The starting design was a 65-residue minibinder that laid its first helix across the strands of its target, a DUF4252 domain-containing protein from Bacteroidota. Every structure and binding outcome described here came from computation, not measurement.

Target sequence: MKIKRKILLATILCCFTAMLSRAQNELSIQEVFTQYGKQRGVIMVELRGESFDDYEFSLFKSITVKDNAKAVDFIRQCIEKDRQNAKKIKEVTVNGVVQSVFLELPKHGKVSRVILFNEYTKLPSKVTLVYIESETESDDILKVILKKK

Starting design: EKISKRAKKKIIFLIHMGIFILKSIKLKLENGEEVDISFKDEDDIKIKIGGKEYSLEEFEKLINQ

Co-folded model of the target and the binder:
Amino acid sequence: MKIKRKILLATILCCFTAMLSRAQNELSIQEVFTQYGKQRGVIMVELRGESFDDYEFSLFKSITVKDNAKAVDFIRQCIEKDRQNAKKIKEVTVNGVVQSVFLELPKHGKVSRVILFNEYTKLPSKVTLVYIESETESDDILKVILKKK
Amino acid sequence: EKISKRAKKKIIFLIHMGIFILKSIKLKLENGEEVDISFKDEDDIKIKIGGKEYSLEEFEKLINQ
């Protein structure tokens, strides 16, 4: 009886730890959608089961904020946190400022994850953030999304 | 002329993808209506739906009503 209680408590603790590890794997940019997604003047979209070109994705989330320097700073801070674990990074710099960021993140289970960010060149404090999940077995998601013609 | 909520989301999805690839996107909606999104650059976007043409700003106003 007492030994079985100790085993049960250890099992419960392991399950709880696994749940915390899953929560700790959440991307910082998810807070962008939570904090800004319902604000006036913000354009936010969430779609599932869409395709673009030959690429299929299970989740597409995007947000555009405009005329909001605080939001831009927050979004950039979230991207900097998430880039630390990125598998592939591509940046476009204009006049010493990183204008575009493309991150391919490690898989989360079977899910490939991509973050895309752009600050508009002629519109101050206007940015678009895109988050994509895919269960496709492609290792080069950025190449597929960013095909040049 | 009536643009469904689902169609608005699809068009925004294409606009946001198009900003990163900077090429024209054509889509036929489930109701048969054709959408053409043209990108000269990230600041010059035109959305054509069923013969009506919108700037990005005009389209953003339409979806925020």

On that helix, Phe13 and Met17 met the target's Phe52 and Phe60, Phe20 lay against target Leu116 and Phe117, and His16 hydrogen-bonded to target Ser62 and Thr64. A binder loop reached target residues 120 to 122, and the second helix rested on target Ile43. Each trial mutated the reference, meaning the best binder so far.

## Trial 1: positions 10, 16 and 20

Changing lysine 10 to phenylalanine, histidine 16 to glutamine and phenylalanine 20 to leucine made predicted affinity far lower. No reliable binding arrangement emerged. Together, the mutations removed a salt bridge to target Glu50, replaced the hydrogen-bonding histidine and shrank a hydrophobic anchor, so no single cause could be identified.

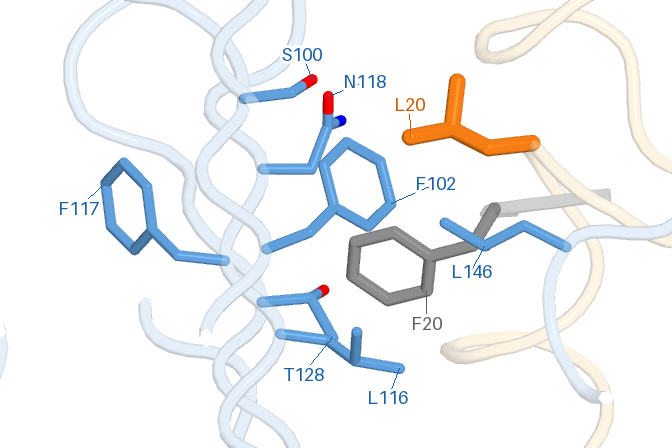
Phenylalanine 20 to leucine, overlaid on the earlier pose near target Leu116, Phe117 and Asn118, with the old side chain gray, the new one orange and target residues blue. Dashes in these pictures mark polar contacts in a single prediction; the description keeps to bonds found in a majority of the models.

## Trial 2: position 23

With lysine 23 to phenylalanine, predicted affinity was much lower. This loop lysine had made no consistent contact with the target, yet the variant could not be placed with confidence. Lost contacts did not explain the result.

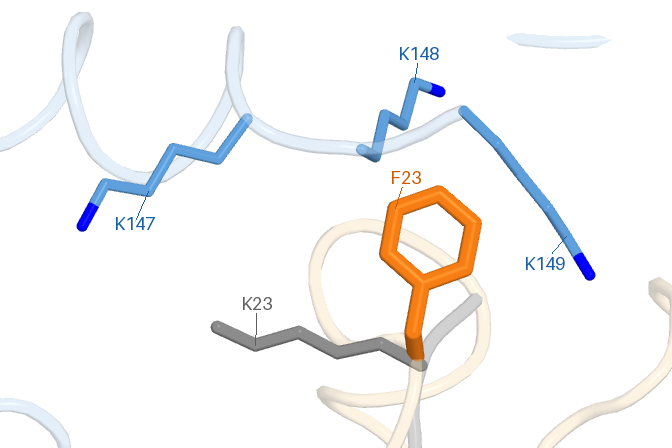
Lysine 23 to phenylalanine, near target Lys147, Lys148 and Lys149.

## Trial 3: position 42

Glutamate 42 to lysine gave higher predicted affinity and became the reference. The glutamate had rested against target Tyr120, whereas the lysine hydrogen-bonded to target Ser100. A long, flexible hydrogen-bond donor may have suited this polar edge of the site.

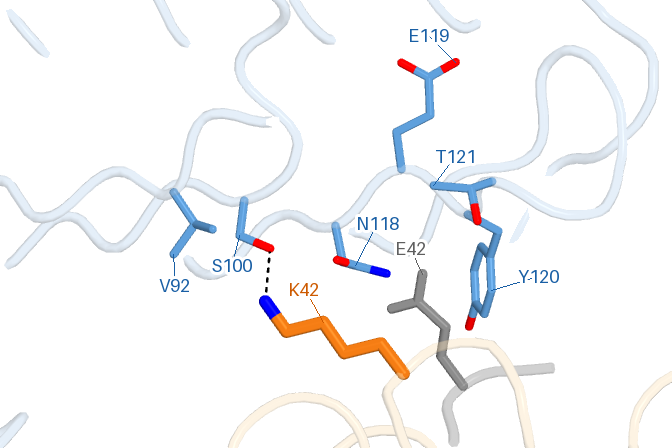
Glutamate 42 to lysine, with target Ser100, Asn118, Glu119 and Tyr120.

## Trial 4: position 19

Isoleucine 19 to leucine left predicted affinity about the same. The leucine kept the first helix's contact with target Thr128 and also reached Tyr120. These equally sized hydrophobic residues seemed interchangeable, and the reference stood.

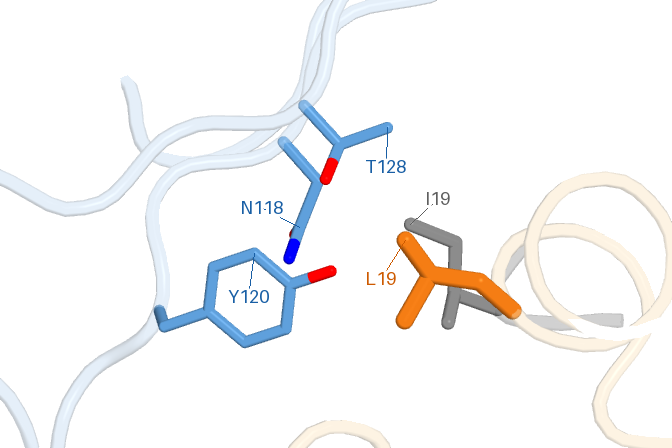
Isoleucine 19 to leucine, beside target Asn118, Tyr120 and Thr128.

## Trial 5: position 10

Predicted affinity was lower with lysine 10 to valine. The salt bridge to target Glu50 disappeared, and the short, uncharged valine found no lasting partner. Binder Ile19 also shifted from target Thr128 to Asn118 and Tyr120. Losing positive charge beside an acidic residue was a plausible cause.

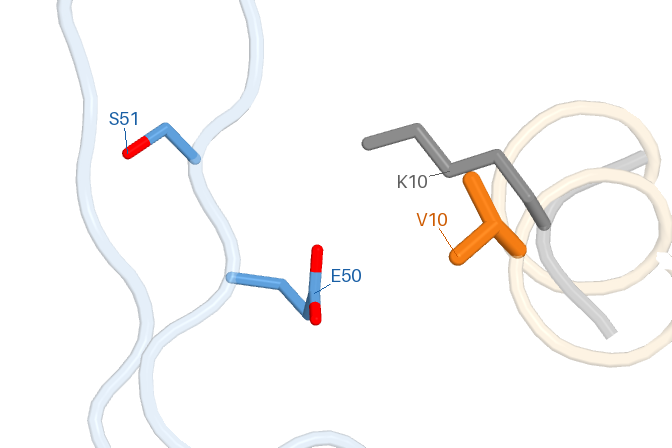
Lysine 10 to valine, near target Glu50 and Ser51.

## Trial 6: positions 14 and 21

Leucine 14 to tyrosine, together with isoleucine 21 to valine, yielded higher predicted affinity, and both were carried forward. Tyr14 kept the contact with target Phe52 and added packing and a backbone hydrogen bond at Asp53, as an aromatic ring bearing a hydroxyl can. Val21 only grazed the target, where isoleucine had met Phe52 and Ile145.

Binder Phe13 and Met17 gained target Tyr55, while binder Lys10 lost its salt bridge, which was therefore apparently dispensable. Neither mutation could be credited alone.

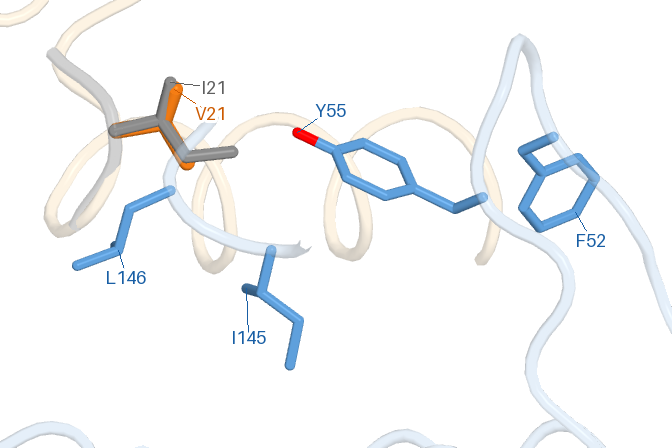
Isoleucine 21 to valine, among target Phe52, Tyr55, Ile145 and Leu146.

## Trial 7: position 57

After glutamate 57 to aspartate, predicted affinity was essentially unchanged, so the reference stayed. The shorter acid, on the second helix, lost contact with target Leu123 but preserved the salt bridge to Lys126. Side-chain length seemed to matter little here.

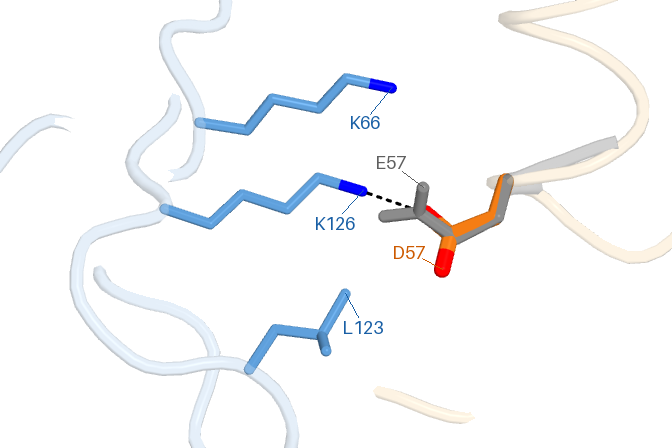
Glutamate 57 to aspartate, with target Lys66, Leu123 and Lys126.

## Trial 8: positions 21, 39 and 63

Valine 21 to tyrosine, phenylalanine 39 to leucine and isoleucine 63 to valine produced similar predicted affinity and were set aside. Tyr21 settled against target Leu142 and Leu146, position 39 stayed out of contact, and Val63 still met target Ile43. Binder His16 gained target Val130 but lost its hydrogen bond to Ser62. Gains and losses may have cancelled.

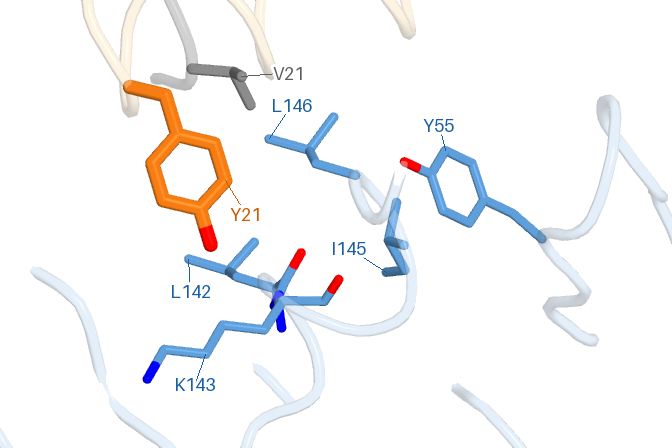
Valine 21 to tyrosine, near target Leu142, Ile145 and Leu146.

## Trial 9: position 21

Valine 21 to leucine resulted in far lower predicted affinity. Leucine pressed more fully against target Ile145 and Leu146, while binder Ile19 lost target Thr128 and binder Asp43 lost target Tyr120. The binder may have shifted unfavorably, but bulk alone was a poor explanation, since the larger tyrosine had been tolerated in combination.

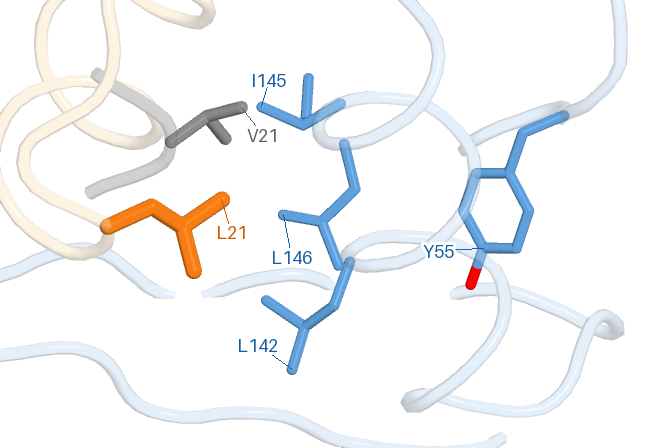
Valine 21 to leucine, beside target Tyr55, Ile145 and Leu146.

## Trial 10: position 10

For lysine 10 to glutamate, predicted affinity was much lower. Glutamate kept the contact with target Phe52, hydrogen-bonded to Tyr55 and formed a salt bridge with Lys148. However, binder Met17 lost target Tyr55 and Phe57, and binder Phe20 lost target Phe102. As with valine, removing positive charge near the target's acidic loop may have been costly, and here the charge was reversed.

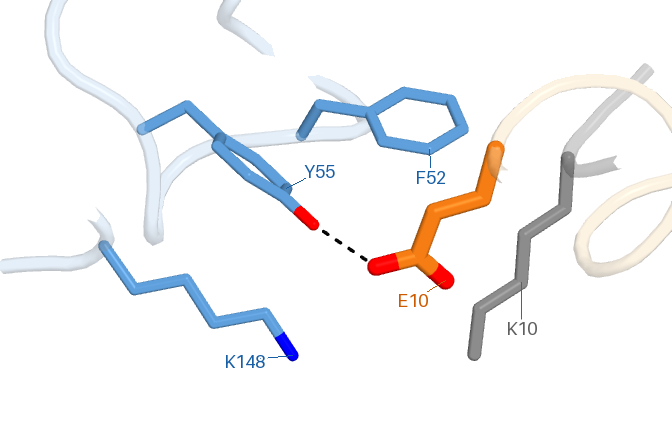
Lysine 10 to glutamate, with target Phe52, Tyr55 and Lys148.

## Trial 11: positions 7, 13 and 63

With alanine 7 to serine, phenylalanine 13 to methionine and isoleucine 63 to valine, predicted affinity was higher, and all three entered the reference. Position 7 remained without a stable contact, and Val63 kept target Ile43. Met13 retained target Leu47, Phe57 and Phe60, exchanging Phe52 and Tyr55 for Glu50. Flexible methionine may have fitted this hydrophobic patch better than a rigid ring, although this trial did not isolate it.

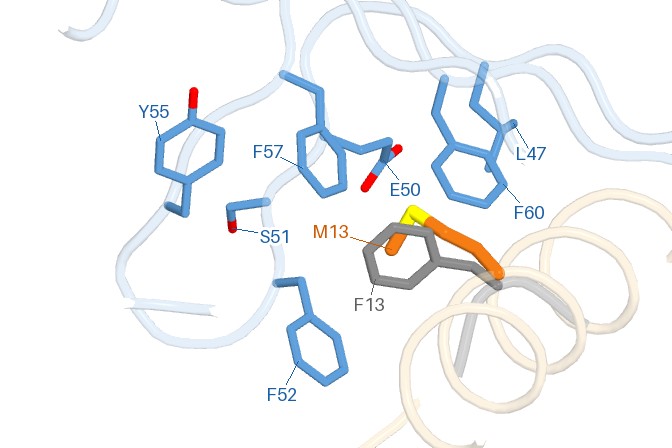
Phenylalanine 13 to methionine, among target Leu47, Glu50, Phe52, Phe57 and Phe60.

## Trial 12: positions 43 and 60

Aspartate 43 to glutamate and glutamate 60 to arginine left predicted affinity far lower. Binder Asp43 had hydrogen-bonded to target Thr121 and the backbone of Thr121 and Lys122, and the longer glutamate lost those bonds. Arg60 still touched target Ile43 but could not pair with the like-charged Lys126. Either loss could have contributed.

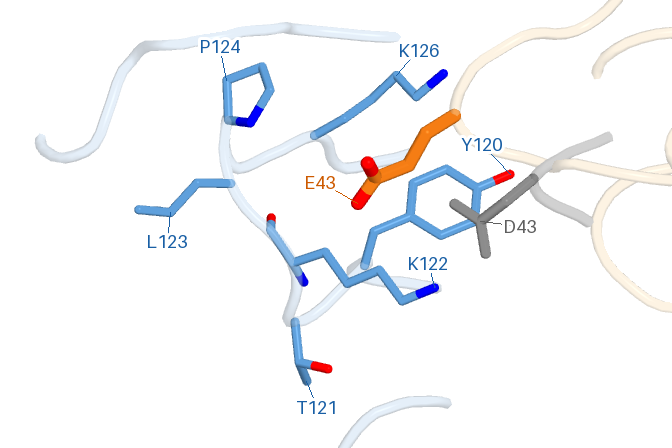
Aspartate 43 to glutamate, against target Tyr120, Thr121 and Lys122.

## Trial 13: positions 13 and 57

Predicted affinity was lower for methionine 13 to phenylalanine combined with glutamate 57 to aspartate. Phe13 traded target Leu47 and Glu50 for Phe52, and binder His16 lost target Ser62. Asp57 left target Leu123 and formed salt bridges with Lys66 and Lys126. Because aspartate had been neutral in an earlier background, the phenylalanine was the likelier cause.

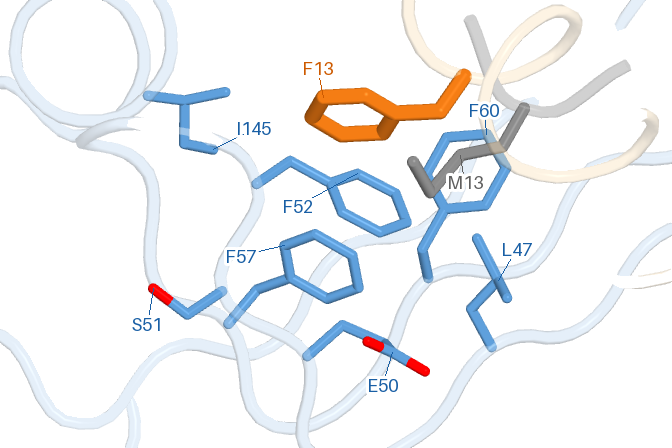
Methionine 13 to phenylalanine, with target Leu47, Glu50, Phe52, Phe57 and Phe60.

## Trial 14: positions 16, 17 and 20

Histidine 16 to arginine, methionine 17 to valine and phenylalanine 20 to serine gave far lower predicted affinity. The variant had no convincing pose. Met17 had reached from target Phe52 to Ile132 and Ile145, and Phe20 had covered target Leu116. Shrinking both while replacing the histidine probably stripped the center of the interface.

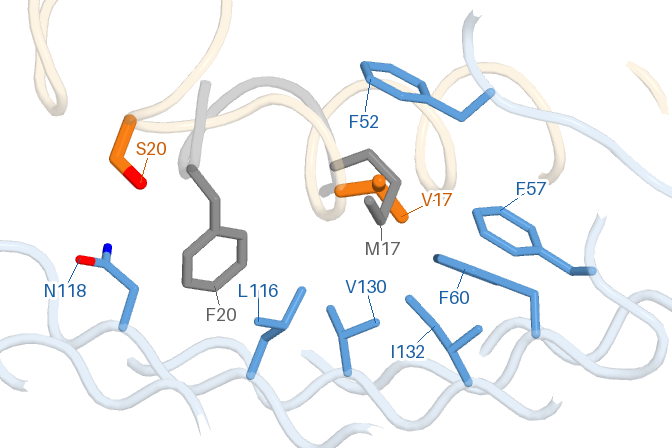
Phenylalanine 20 to serine and methionine 17 to valine, overlaid on the earlier pose near target Phe52, Phe60, Leu116 and Ile132.

## Trial 15: positions 14, 56 and 57

After tyrosine 14 to histidine, leucine 56 to isoleucine and glutamate 57 to phenylalanine, predicted affinity was much lower. Placement on the target became uncertain. Tyr14 had met target Phe52, Leu56 had brushed target Tyr120 and Lys126, and Glu57 had touched target Leu123. These modest contacts did not reveal which mutation mattered.

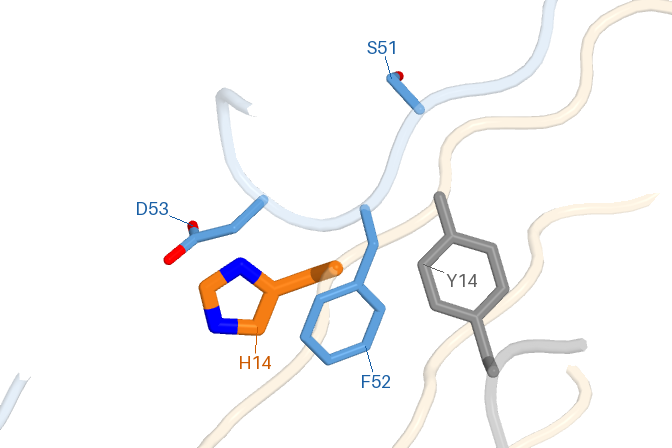
Tyrosine 14 to histidine, overlaid on the earlier pose beside target Ser51, Phe52 and Asp53.

## Trial 16: positions 21 and 60

Valine 21 to serine with glutamate 60 to aspartate made predicted affinity far lower. The binder adopted a different pose, in which neither new residue held the target. Val21's contact with target Phe52 was gone, as were Glu60's with target Ile43 and Lys126. Keeping the negative charge was not enough in this pairing.

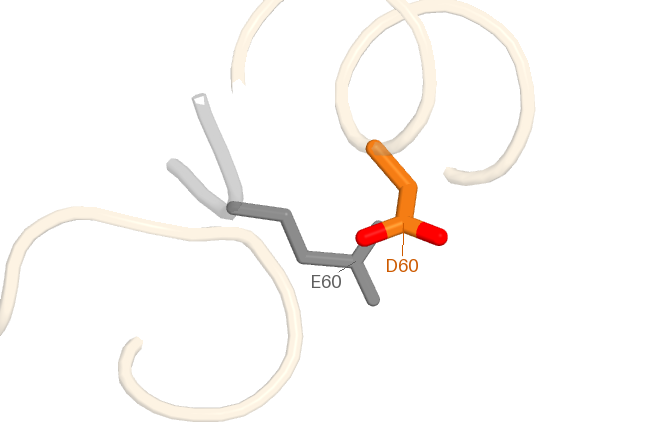
Glutamate 60 to aspartate, with the old binder overlaid on the new pose and no target residue close enough to draw.

## Trial 17: position 19

Isoleucine 19 to serine brought much lower predicted affinity. No dependable pose was found. Isoleucine had packed against target Asn118 and Thr128, and since leucine had substituted well, this position seemed to need hydrophobic bulk.

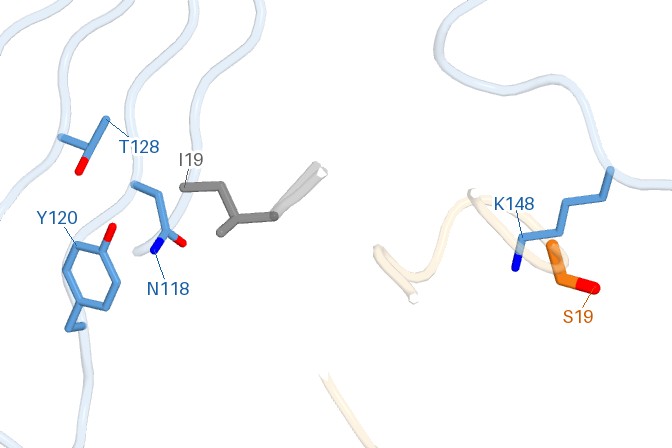
Isoleucine 19 to serine, overlaid on the earlier pose near target Asn118, Tyr120 and Thr128.

## Trial 18: positions 17, 20 and 43

Predicted affinity was far lower with methionine 17 to isoleucine, phenylalanine 20 to valine and aspartate 43 to methionine. The binding arrangement was again unresolved. Shorter, branched residues probably could not fill the hydrophobic surface around target Phe60 and Leu116, and methionine could not reproduce the aspartate's hydrogen bonds. Their separate effects remained unknown.

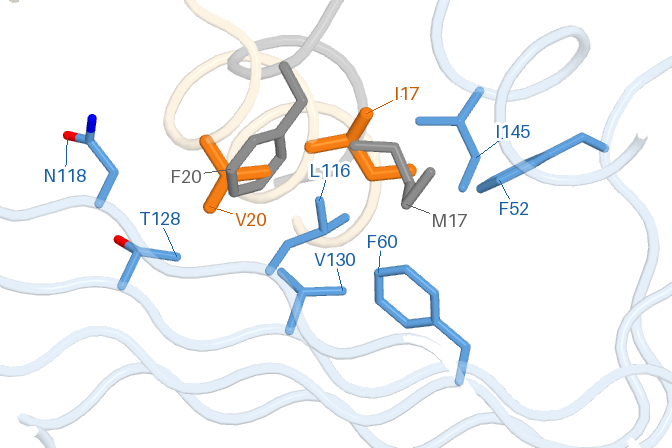
Methionine 17 to isoleucine and phenylalanine 20 to valine, near target Phe52, Phe60, Leu116 and Val130.

## Trial 19: positions 21 and 60

Valine 21 to phenylalanine plus glutamate 60 to alanine gave lower predicted affinity. Phe21 left target Phe52 for Leu116, Leu142 and Leu146. Ala60 kept target Ile43 but lost the salt bridge to Lys126, and binder Glu57 and Val63 lost their packing. A loosened second helix may have outweighed the new hydrophobic contacts.

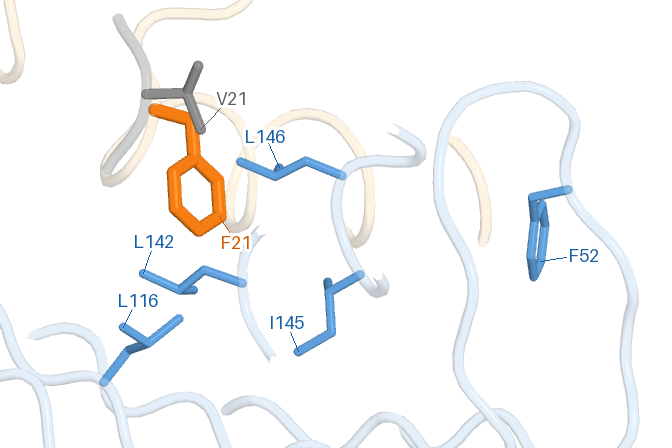
Valine 21 to phenylalanine, among target Phe52, Leu116, Leu142 and Leu146.

## What the predictions favored

The best design overall came from trial 11. It carried Ser7, Met13, Tyr14, Val21, Lys42 and Val63, and had a confidently modelled interface and far higher predicted affinity than the start.

Final design: EKISKRSKKKIIMYIHMGIFVLKSIKLKLENGEEVDISFKDKDDIKIKIGGKEYSLEEFEKLVNQ

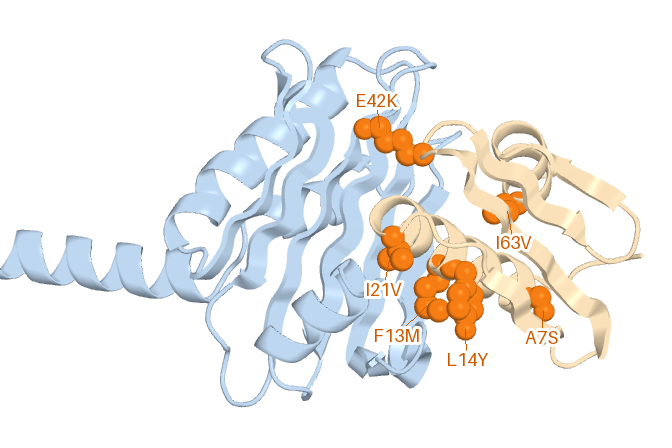
The final complex, with the target pale blue, the binder pale orange and side chains that differ from the start as orange spheres.

The predictions favored a hydrophobic face on the binder's first helix: flexible methionines at 13 and 17 against target Phe57 and Phe60, Tyr14 and Val21 against target Phe52, isoleucine or leucine at 19, and Phe20 over target Leu116. Polar partners completed the fit, with His16 at target Ser62 and Thr64, Lys42 at target Asn118 in the final model, Asp43 at the target's Thr121 loop, and Glu60 at target Lys126. Support for positions 14, 16, 17, 20, 43 and 60 came from contacts and combined mutations, so their individual importance was less certain.

The predictions disfavored shrinking the central hydrophobic residues, disturbing the acids at 43 and 60, replacing the lysines at 10 and 23, and placing leucine at 21. New contacts at the rim brought no predicted gain when the central packing was lost in exchange.